An antibody Fv against a bacterial thioesterase

The starting design was an antibody Fv that sat across several strands of a bacterial thioesterase, with its CDR-H2 loop reaching a neighbouring helix. All structures and binding outcomes described here were computed rather than measured.

Target: MDLAATLTFTVTDDDTAVAVGSGSLPVLGTPRLLAWCEAATCAAIDPTLADGSTSVGTRIQFEHLAASPVGAEVEVTATASYADGRLVRFVVAARHGHGGKVVASGEVTRVVVDAERFLGRL

Starting design: VH: QVQLQQSGPRLVRPSQTLSLTCAISGDSITTFFSAWSWIRQSPSRGLEWLGRTYYFFYWYNEYAVSVKSRITVNPDTSRNQFTLQLNSVTPEDTALYYCARLVFDSQTDYKDYWGQGTLVTVSS VL: QSALTQPASVSGSPGQSITISCTGTSSDIVSLNFVTWYQQHPDKAPKVLLYYVDKRPSGVSSRFSGSKSGNTASLTISGLQAEDQADYHCSSPTRSYQRVFGGGTKLTVL

Predicted complex (target, then binder):
């Protein structure tokens, strides 16, 4: 069974580096793009989880390799590269359109947790 | 650099509890991505994973179905060690017992560390 | 019975290549992408030989290689040497948060 998902986003004014506070330019902010990649990892893993379970991100390695202006479409993919117990590591990538220019690449590790127990330990 | 040192009795009578201890040096028992595991080996069953304890935001335990009703694996953070308790043993539990640090996932170097092994005999 | 099946024994002569198989059932093994191979000499603990099917830890000879096809992972030892005589075990995580070992394969170098 492959854990994988593809999501597509359009860059809005609220997604820019200036809007999210990560820089001064009106292009897609790195934190927002990473959040989109994490959303893809959630989309990949969530259908496999039992009721009351979720996942949290823990390790991230990420490169933001191209700028995306407001109005650009960004396709984000997440594919599991390792799973053992509650730990799942995803290879993530972002492109301008399917098969298009690489915008980002990286890895995101998620850990499956029981939501109530996790929040109760805060 | 990580070392696992086992201790515990080598002879246990049937119906008693087998207890083994694994002391850890060179690493912390709370290290993320480390599964502190017990594995045993016998001629009839080969290597048999028994269970593990590990820390991801809180402590987890996972046990093999074959022993789940009888096994407990406990961390001891103050002594940096973990234990195996296997209740109601029979001669079929006679085996060479290993503790091990098995890494869930490593992006740089994959290293497992094993204790020296303890041959435990269950007989009257 | 183990969810991972290995031949009980294999043999080969020095200089030959041999292959040891590890076949998973589909019900509890997600896929064999996460297979770890262990080498175990007499009176020694198992030592990781390959992980993630085909990755070698530092210090492991390139004579050891791994592959996967369908529900079978394979360990290949090329240029067989006397010191390769040992037991070989495969291991995999399961869908139920456990790990399993194959039954083990005894390699005899003739």
């Amino acid at each position: 069974m492959d854990l994988a998902a593809t999501l597509t986003f359009t860059v809005t004014d609220d997604d820019t580096a200036v809007a999210v506070g990560s820089g001064s330019l009106p292009v897609l902010g790195t934190p927002r793009l990473l959040a989109w990649c994490e959303a893809a990892t959630c989309a990949a893993i969530d259908p496999t989880l039992a009721d009351g379970s979720t996942s949290v991100g823990t390790r991230i390695q990420f490169e933001h390799l191209a700028a995306s202006p407001v109005g650009a479409e960004v396709e984000v993919t997440a594919t599991a590269s390792y799973a053992d117990g509650r730990l799942v590591r995803f290879v993530v990538a972002a492109r301008h359109g399917h098969g298009g220019k690489v915008v980002a690449s990286g890895e995101v590790t998620r850990v499956v947790v029981d939501a109530e127990r996790f929040l109760g330990r805060l | 650099q990580v070392q696992l040192q086992q201790s515990g009795p080598r002879l246990v009578r049937p119906s008693q509890t087998l207890s083994l201890t694994c002391a850890i040096s060179g690493d912390s028992i709370t290290t993320f991505f480390s599964a502190w595991s017990w594995i045993r080996q016998s001629p009839s069953r080969g290597l048999e994973w028994l269970g593990r304890t590990y820390y991801f935001f809180y402590w987890y335990n996972e046990y093999a179905v074959s022993v789940k009703s009888r096994i407990t694996v406990n961390p001891d953070t103050s002594r940096n060690q973990f234990t195996l308790q296997l209740n109601s043993v029979t001669p079929e539990d006679t085996a060479l017992y290993y503790c091990a640090r098995l890494v869930f996932d490593s992006q740089t170097d994959y290293k497992d560390y094993w204790g020296q092994g303890t041959l435990v005999t269950v007989s009257s | 019975q183990s969810a991972l099946t290995q031949p009980a024994s294999v043999s080969g002569s020095p200089g030959q290549s041999i292959t040891i198989s590890c076949t998973g059932t589909s019900s509890d093994i997600v896929s064999l992408n996460f297979v770890t191979w262990y080498q175990q000499h007499p009176d020694k603990a198992p030592k990781v030989l390959l992980y993630y099917v085909d990755k070698r830890p530092s210090g492991v000879s390139s004579r050891f290689s791994g592959s996967k096809s369908g529900n079978t992972a394979s360990l290949t030892i090329s240029g067989l040497q006397a010191e390769d005589q040992a037991d070989y075990h495969c291991s995999s995580p399961t869908r139920s948060y456990q790990r399993v070992f194959g039954g083990g394969t005894k390699l005899t170098v003739l």

Numbering runs sequentially along each chain; H: and L: mark the binder's heavy and light chains, and target residues have no prefix. Aromatic side chains in CDR-H2 lay against L87, V111 and F118, while L:F34 covered S81 to A83. Salt bridges joined H:R52 and L:R99 to D84, H:D105 to R89, and H:E62 to R86.

After H:F104I, H:D105I and L:R99K, the predicted affinity was lower than the starting design's. The original residues had made a backbone hydrogen bond to Y82 and salt bridges to R89 and D84. The variant could not be placed reliably, so blaming the loss of the charge facing R89 is only an inference.

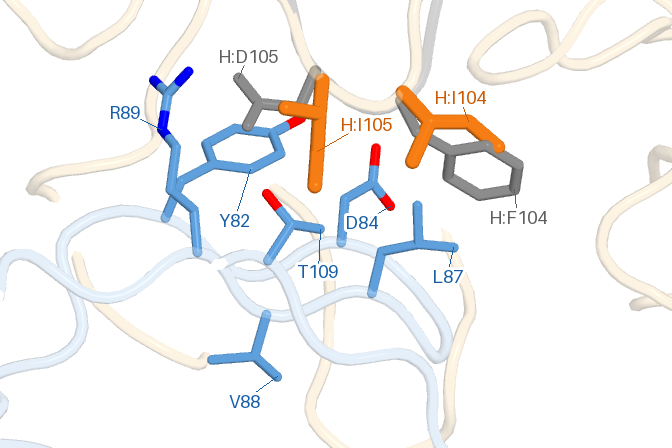
H:D105I and H:F104I near Y82, D84, L87 and R89, with old side chains gray, new ones orange and target residues blue. Throughout, dashed lines are the polar contacts of just the one model drawn; only those that persist from model to model count as bonds in the text.

After H:F32R, H:V103G and H:Q107S, the binder was predicted to hold on about as tightly as the running best, still the starting design. H:32 and H:103 only brushed the target before and after. The shorter serine gave up a hydrogen bond to E107, and H:D105 lost some packing, with no evident net cost. The substitutions were not kept.

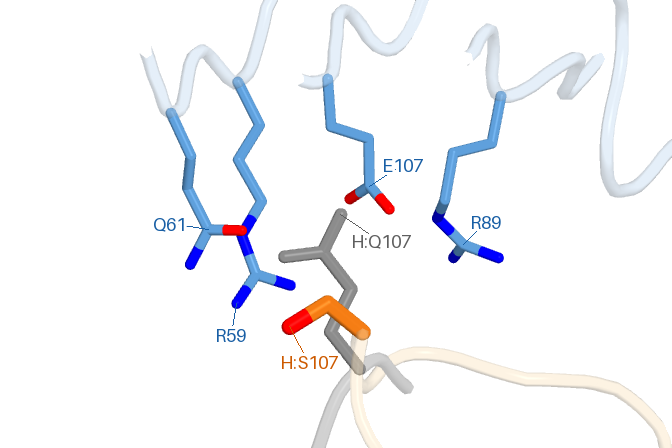
H:Q107S with R59, R89 and E107.

H:F104M with L:Q98T yielded a binder expected to grip far more firmly, and it became the running best. The flexible methionine kept the backbone hydrogen bond to Y82, while L:98 had no stable contact in either form. CDR-H2 rearranged its contacts: H:Y54 gained a hydrogen bond to the R86 backbone, and H:F56 traded L87 for V56 and T58. Better overall seating may explain the gain, but neither substitution can be credited alone.

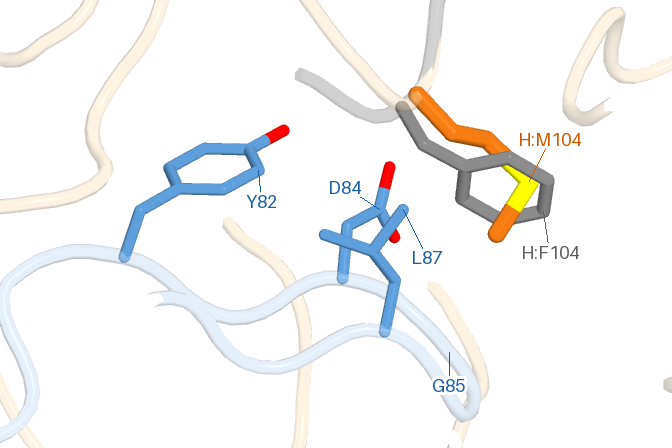
H:F104M with Y82, D84 and L87.

After H:F57Y and L:V30I, the computed affinity was higher, and both were carried forward. Tyrosine lay against F118 in the helix as phenylalanine had, and isoleucine grazed A83 as well as M1. These small differences did not really explain the improvement.

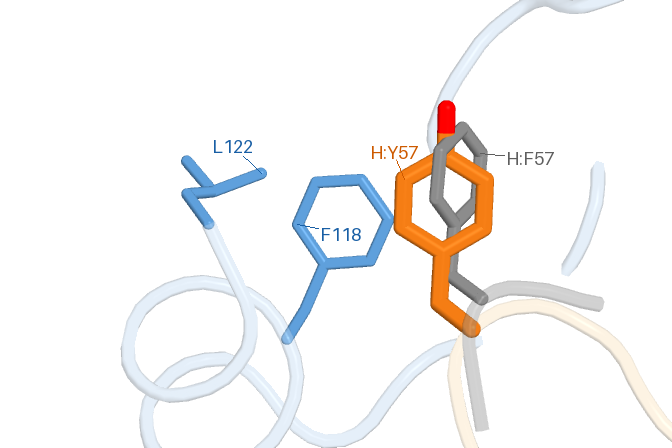
H:F57Y with F118 and L122.

After H:Q107S and the reversion L:I30V, the modelled binder held on about as tightly as the running best, which stayed in place. Serine lost glutamine's packing against R89 and its bond to E107, again suggesting that bond was dispensable. Valine skimmed M1 and A83 just as isoleucine had.

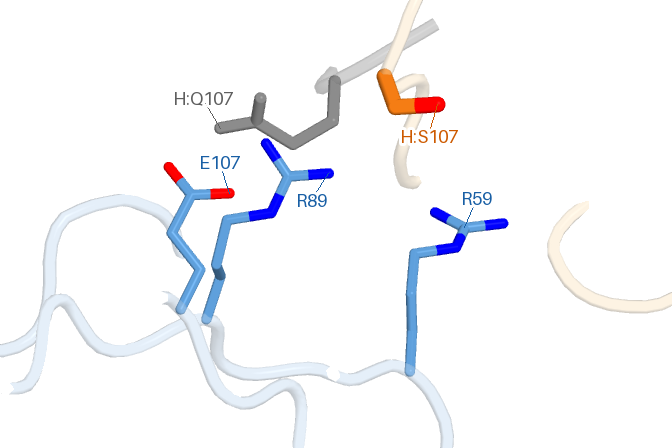
H:Q107S beside R59, R89 and E107.

H:Y57I with L:R99H gave a variant predicted to grip less firmly, and it was dropped. Isoleucine still met F118 and also reached R121, but histidine reduced the CDR-L3 salt bridge with D84 to a hydrogen bond. A mostly neutral histidine is plausibly a poorer partner for that carboxylate, though losing the ring at H:57 may also have mattered.

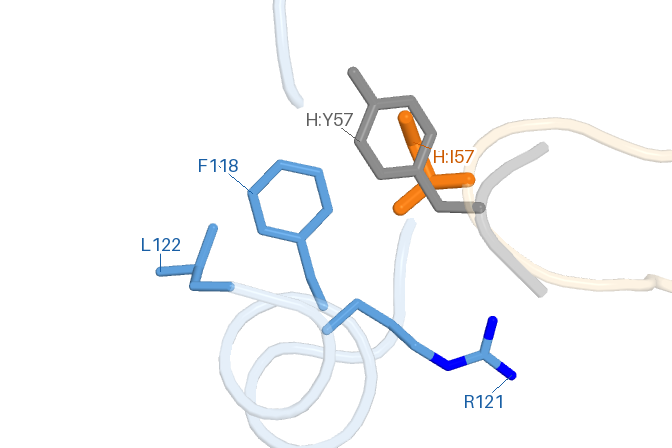
H:Y57I with F118, R121 and L122.

After H:D105Q, L:P93D and L:Y97K, the predicted affinity was far lower than the running best's. Neutral glutamine stayed against L87 but lost the aspartate's salt bridges to R59 and R89. Proline's packing against A83 and D84 dwindled to a glancing contact with A83, and lysine put a positive charge beside R86. Poorer charge matching probably contributed.

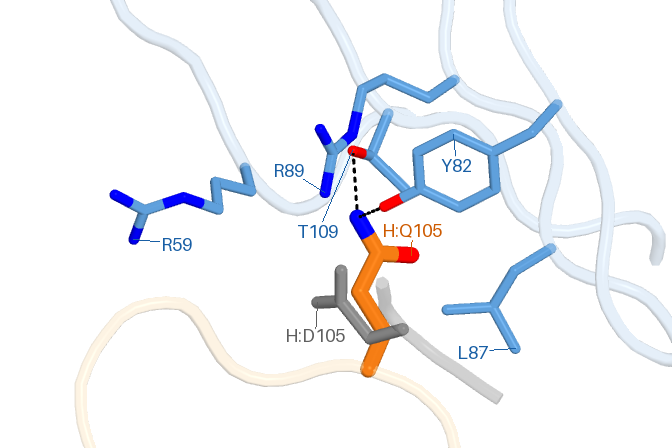
H:D105Q with R59, L87 and R89.

After H:Y54R, H:D105S and L:F34W, the binder was expected to hold on far more loosely than the running best. The old residues had bonded to the R86 backbone, paired with R59 and R89, and covered S81 to A83, respectively. No dependable binding geometry emerged, so altered charge and tryptophan's bulk remained only possible causes.

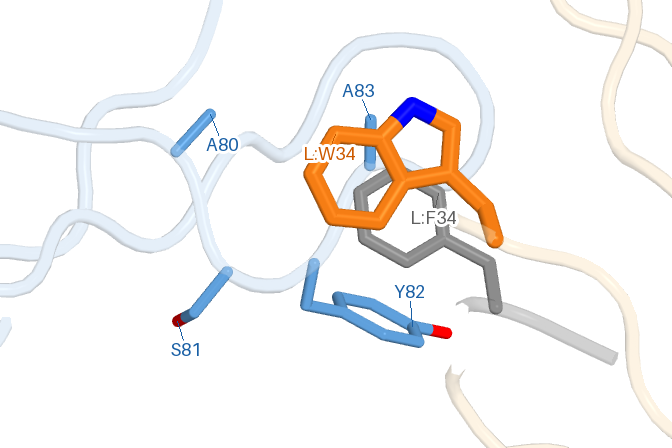
L:F34W with A80, S81, Y82 and A83.

H:Y54R, H:M104D and L:Y52F yielded a binder modelled to grip far less firmly than the running best. Arginine exchanged the R86 backbone bond for a salt bridge to D84, and phenylalanine gained contact with Y82. However, the new aspartate sat close to the like-charged D84, where methionine had packed, and H:Y58 and H:Y60 lost their bonds to the target backbone. Those penalties may have outweighed the new contacts.

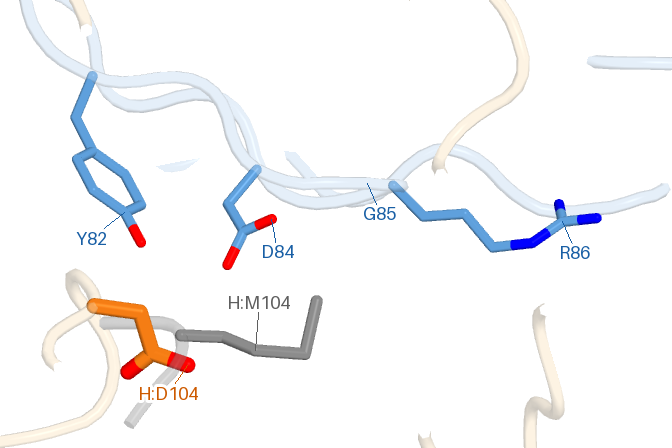
H:M104D with Y82, D84 and R86.

After H:S34Y, H:V103T and H:Q107S, the computed affinity was higher, making this variant the running best. H:34 had no lasting contact either way, threonine only skirted Y82 and D84, and serine again surrendered the E107 bond. Nearby, H:F33 moved from V111 onto T58 and R59, and H:F56 returned to L87. The benefit may have been indirect, since the substituted residues' own contacts did not account for it.

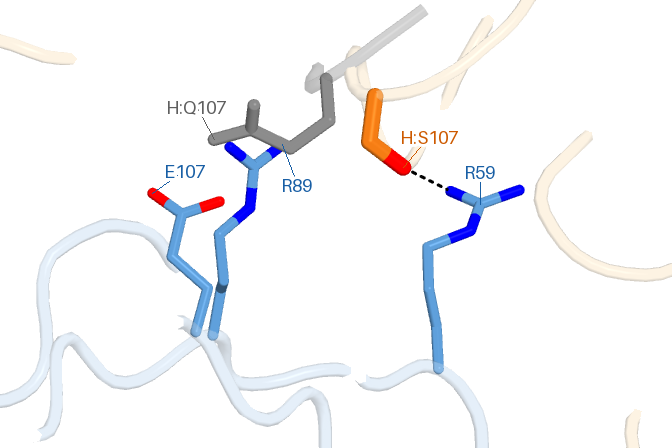
H:Q107S near R59, R89 and E107.

After H:R52H and H:T103N, the binder was predicted to hold on far more loosely than the running best. Arginine had formed a salt bridge with D84, whereas histidine made no persistent contact. Asparagine stayed as peripheral as threonine, although H:D105 lost its contacts with L87 and T109. The missing bridge seemed the likelier cause.

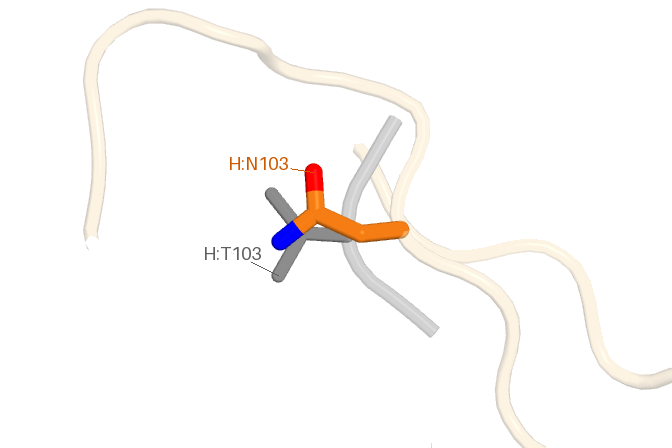
H:T103N, with no target residue close enough to be drawn.

H:R52H, H:F56R and L:R99G produced a far weaker predicted grip than the running best's. They removed both arginines paired with D84 and put a charge where phenylalanine had rested on the hydrophobic L87 and V111. Any of these could have hurt, but the variant's placement was too uncertain to show new contacts.

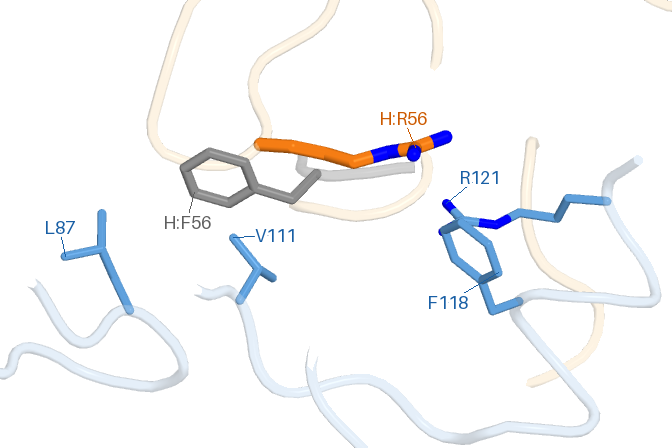
H:F56R with L87, V111, F118 and R121.

After H:Y54R and H:S106K, the modelled affinity was far lower than the running best's. Tyrosine had bonded to the R86 backbone, and serine had lightly touched R89. Adding positive charge near those arginines may have been unfavorable, though there was no trustworthy complex to inspect.

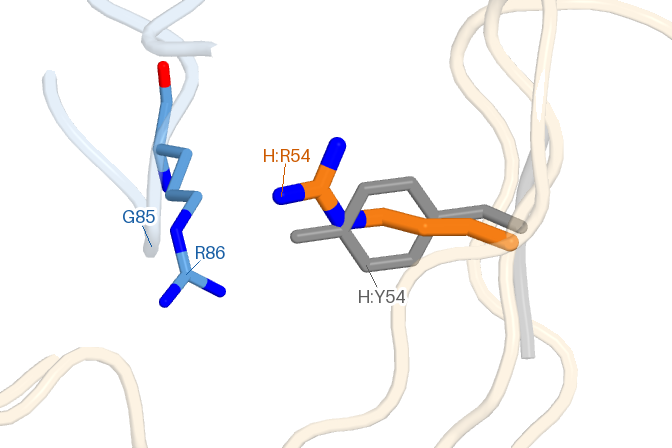
H:Y54R with G85 and R86.

After H:Y58T and H:D105E, the binder was computed to hold on far more loosely than the running best. Glutamate preserved the bridges to R59 and R89 and a hydrogen bond to T109. Tyrosine had nestled against V113, R117, F118 and R121 and bonded to the D114 backbone, whereas the small threonine merely grazed R117 and R121. H:Y54 and H:Y60 also lost their bonds to the target backbone. The contacts pointed to the missing ring, though that substitution was not tested alone.

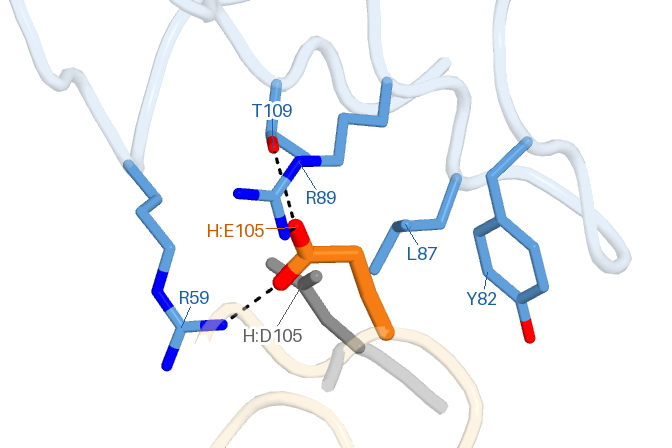
H:D105E with R59, L87, R89 and T109.

The overall best design carried H:S34Y, H:F57Y, H:V103T, H:F104M, H:Q107S, L:V30I and L:Q98T. It was predicted to bind far better than the starting design, with a confidently modelled interface.

Final design: VH: QVQLQQSGPRLVRPSQTLSLTCAISGDSITTFFYAWSWIRQSPSRGLEWLGRTYYFYYWYNEYAVSVKSRITVNPDTSRNQFTLQLNSVTPEDTALYYCARLTMDSSTDYKDYWGQGTLVTVSS VL: QSALTQPASVSGSPGQSITISCTGTSSDIISLNFVTWYQQHPDKAPKVLLYYVDKRPSGVSSRFSGSKSGNTASLTISGLQAEDQADYHCSSPTRSYTRVFGGGTKLTVL

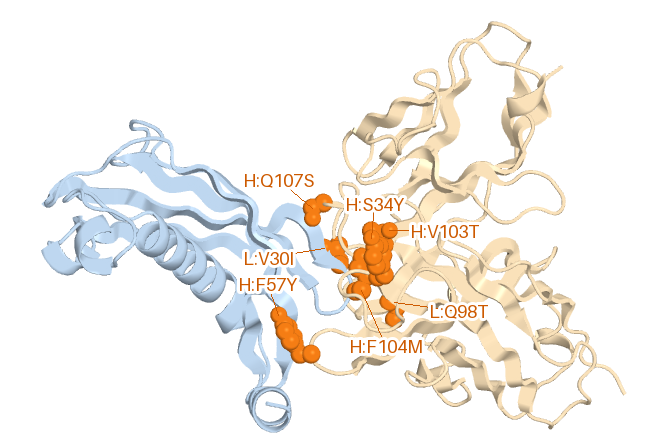
The whole final complex, with the target pale blue, the binder pale orange and side chains that differ from the start as orange spheres.

Because substitutions always came in groups, the lessons for single positions are inferences. The predictions favored matched charges: arginines at H:52 and L:99 for D84, and aspartate at H:105 for R59 and R89. They also favored aromatic cover over the strands and helix from H:F33, H:F56, H:Y57 and L:F34, with tyrosines at H:54, H:58 and H:60 bonding to the target backbone and L:Y97 lying against R86. An uncharged, flexible methionine suited H:104, while the peripheral H:103, H:107 and L:30 tolerated some change. The predictions argued against removing D84's arginine partners, neutralizing H:105, shrinking H:Y58, placing an acid beside D84, or adding positive charge near R86, R89 or the hydrophobic patch at L87 and V111.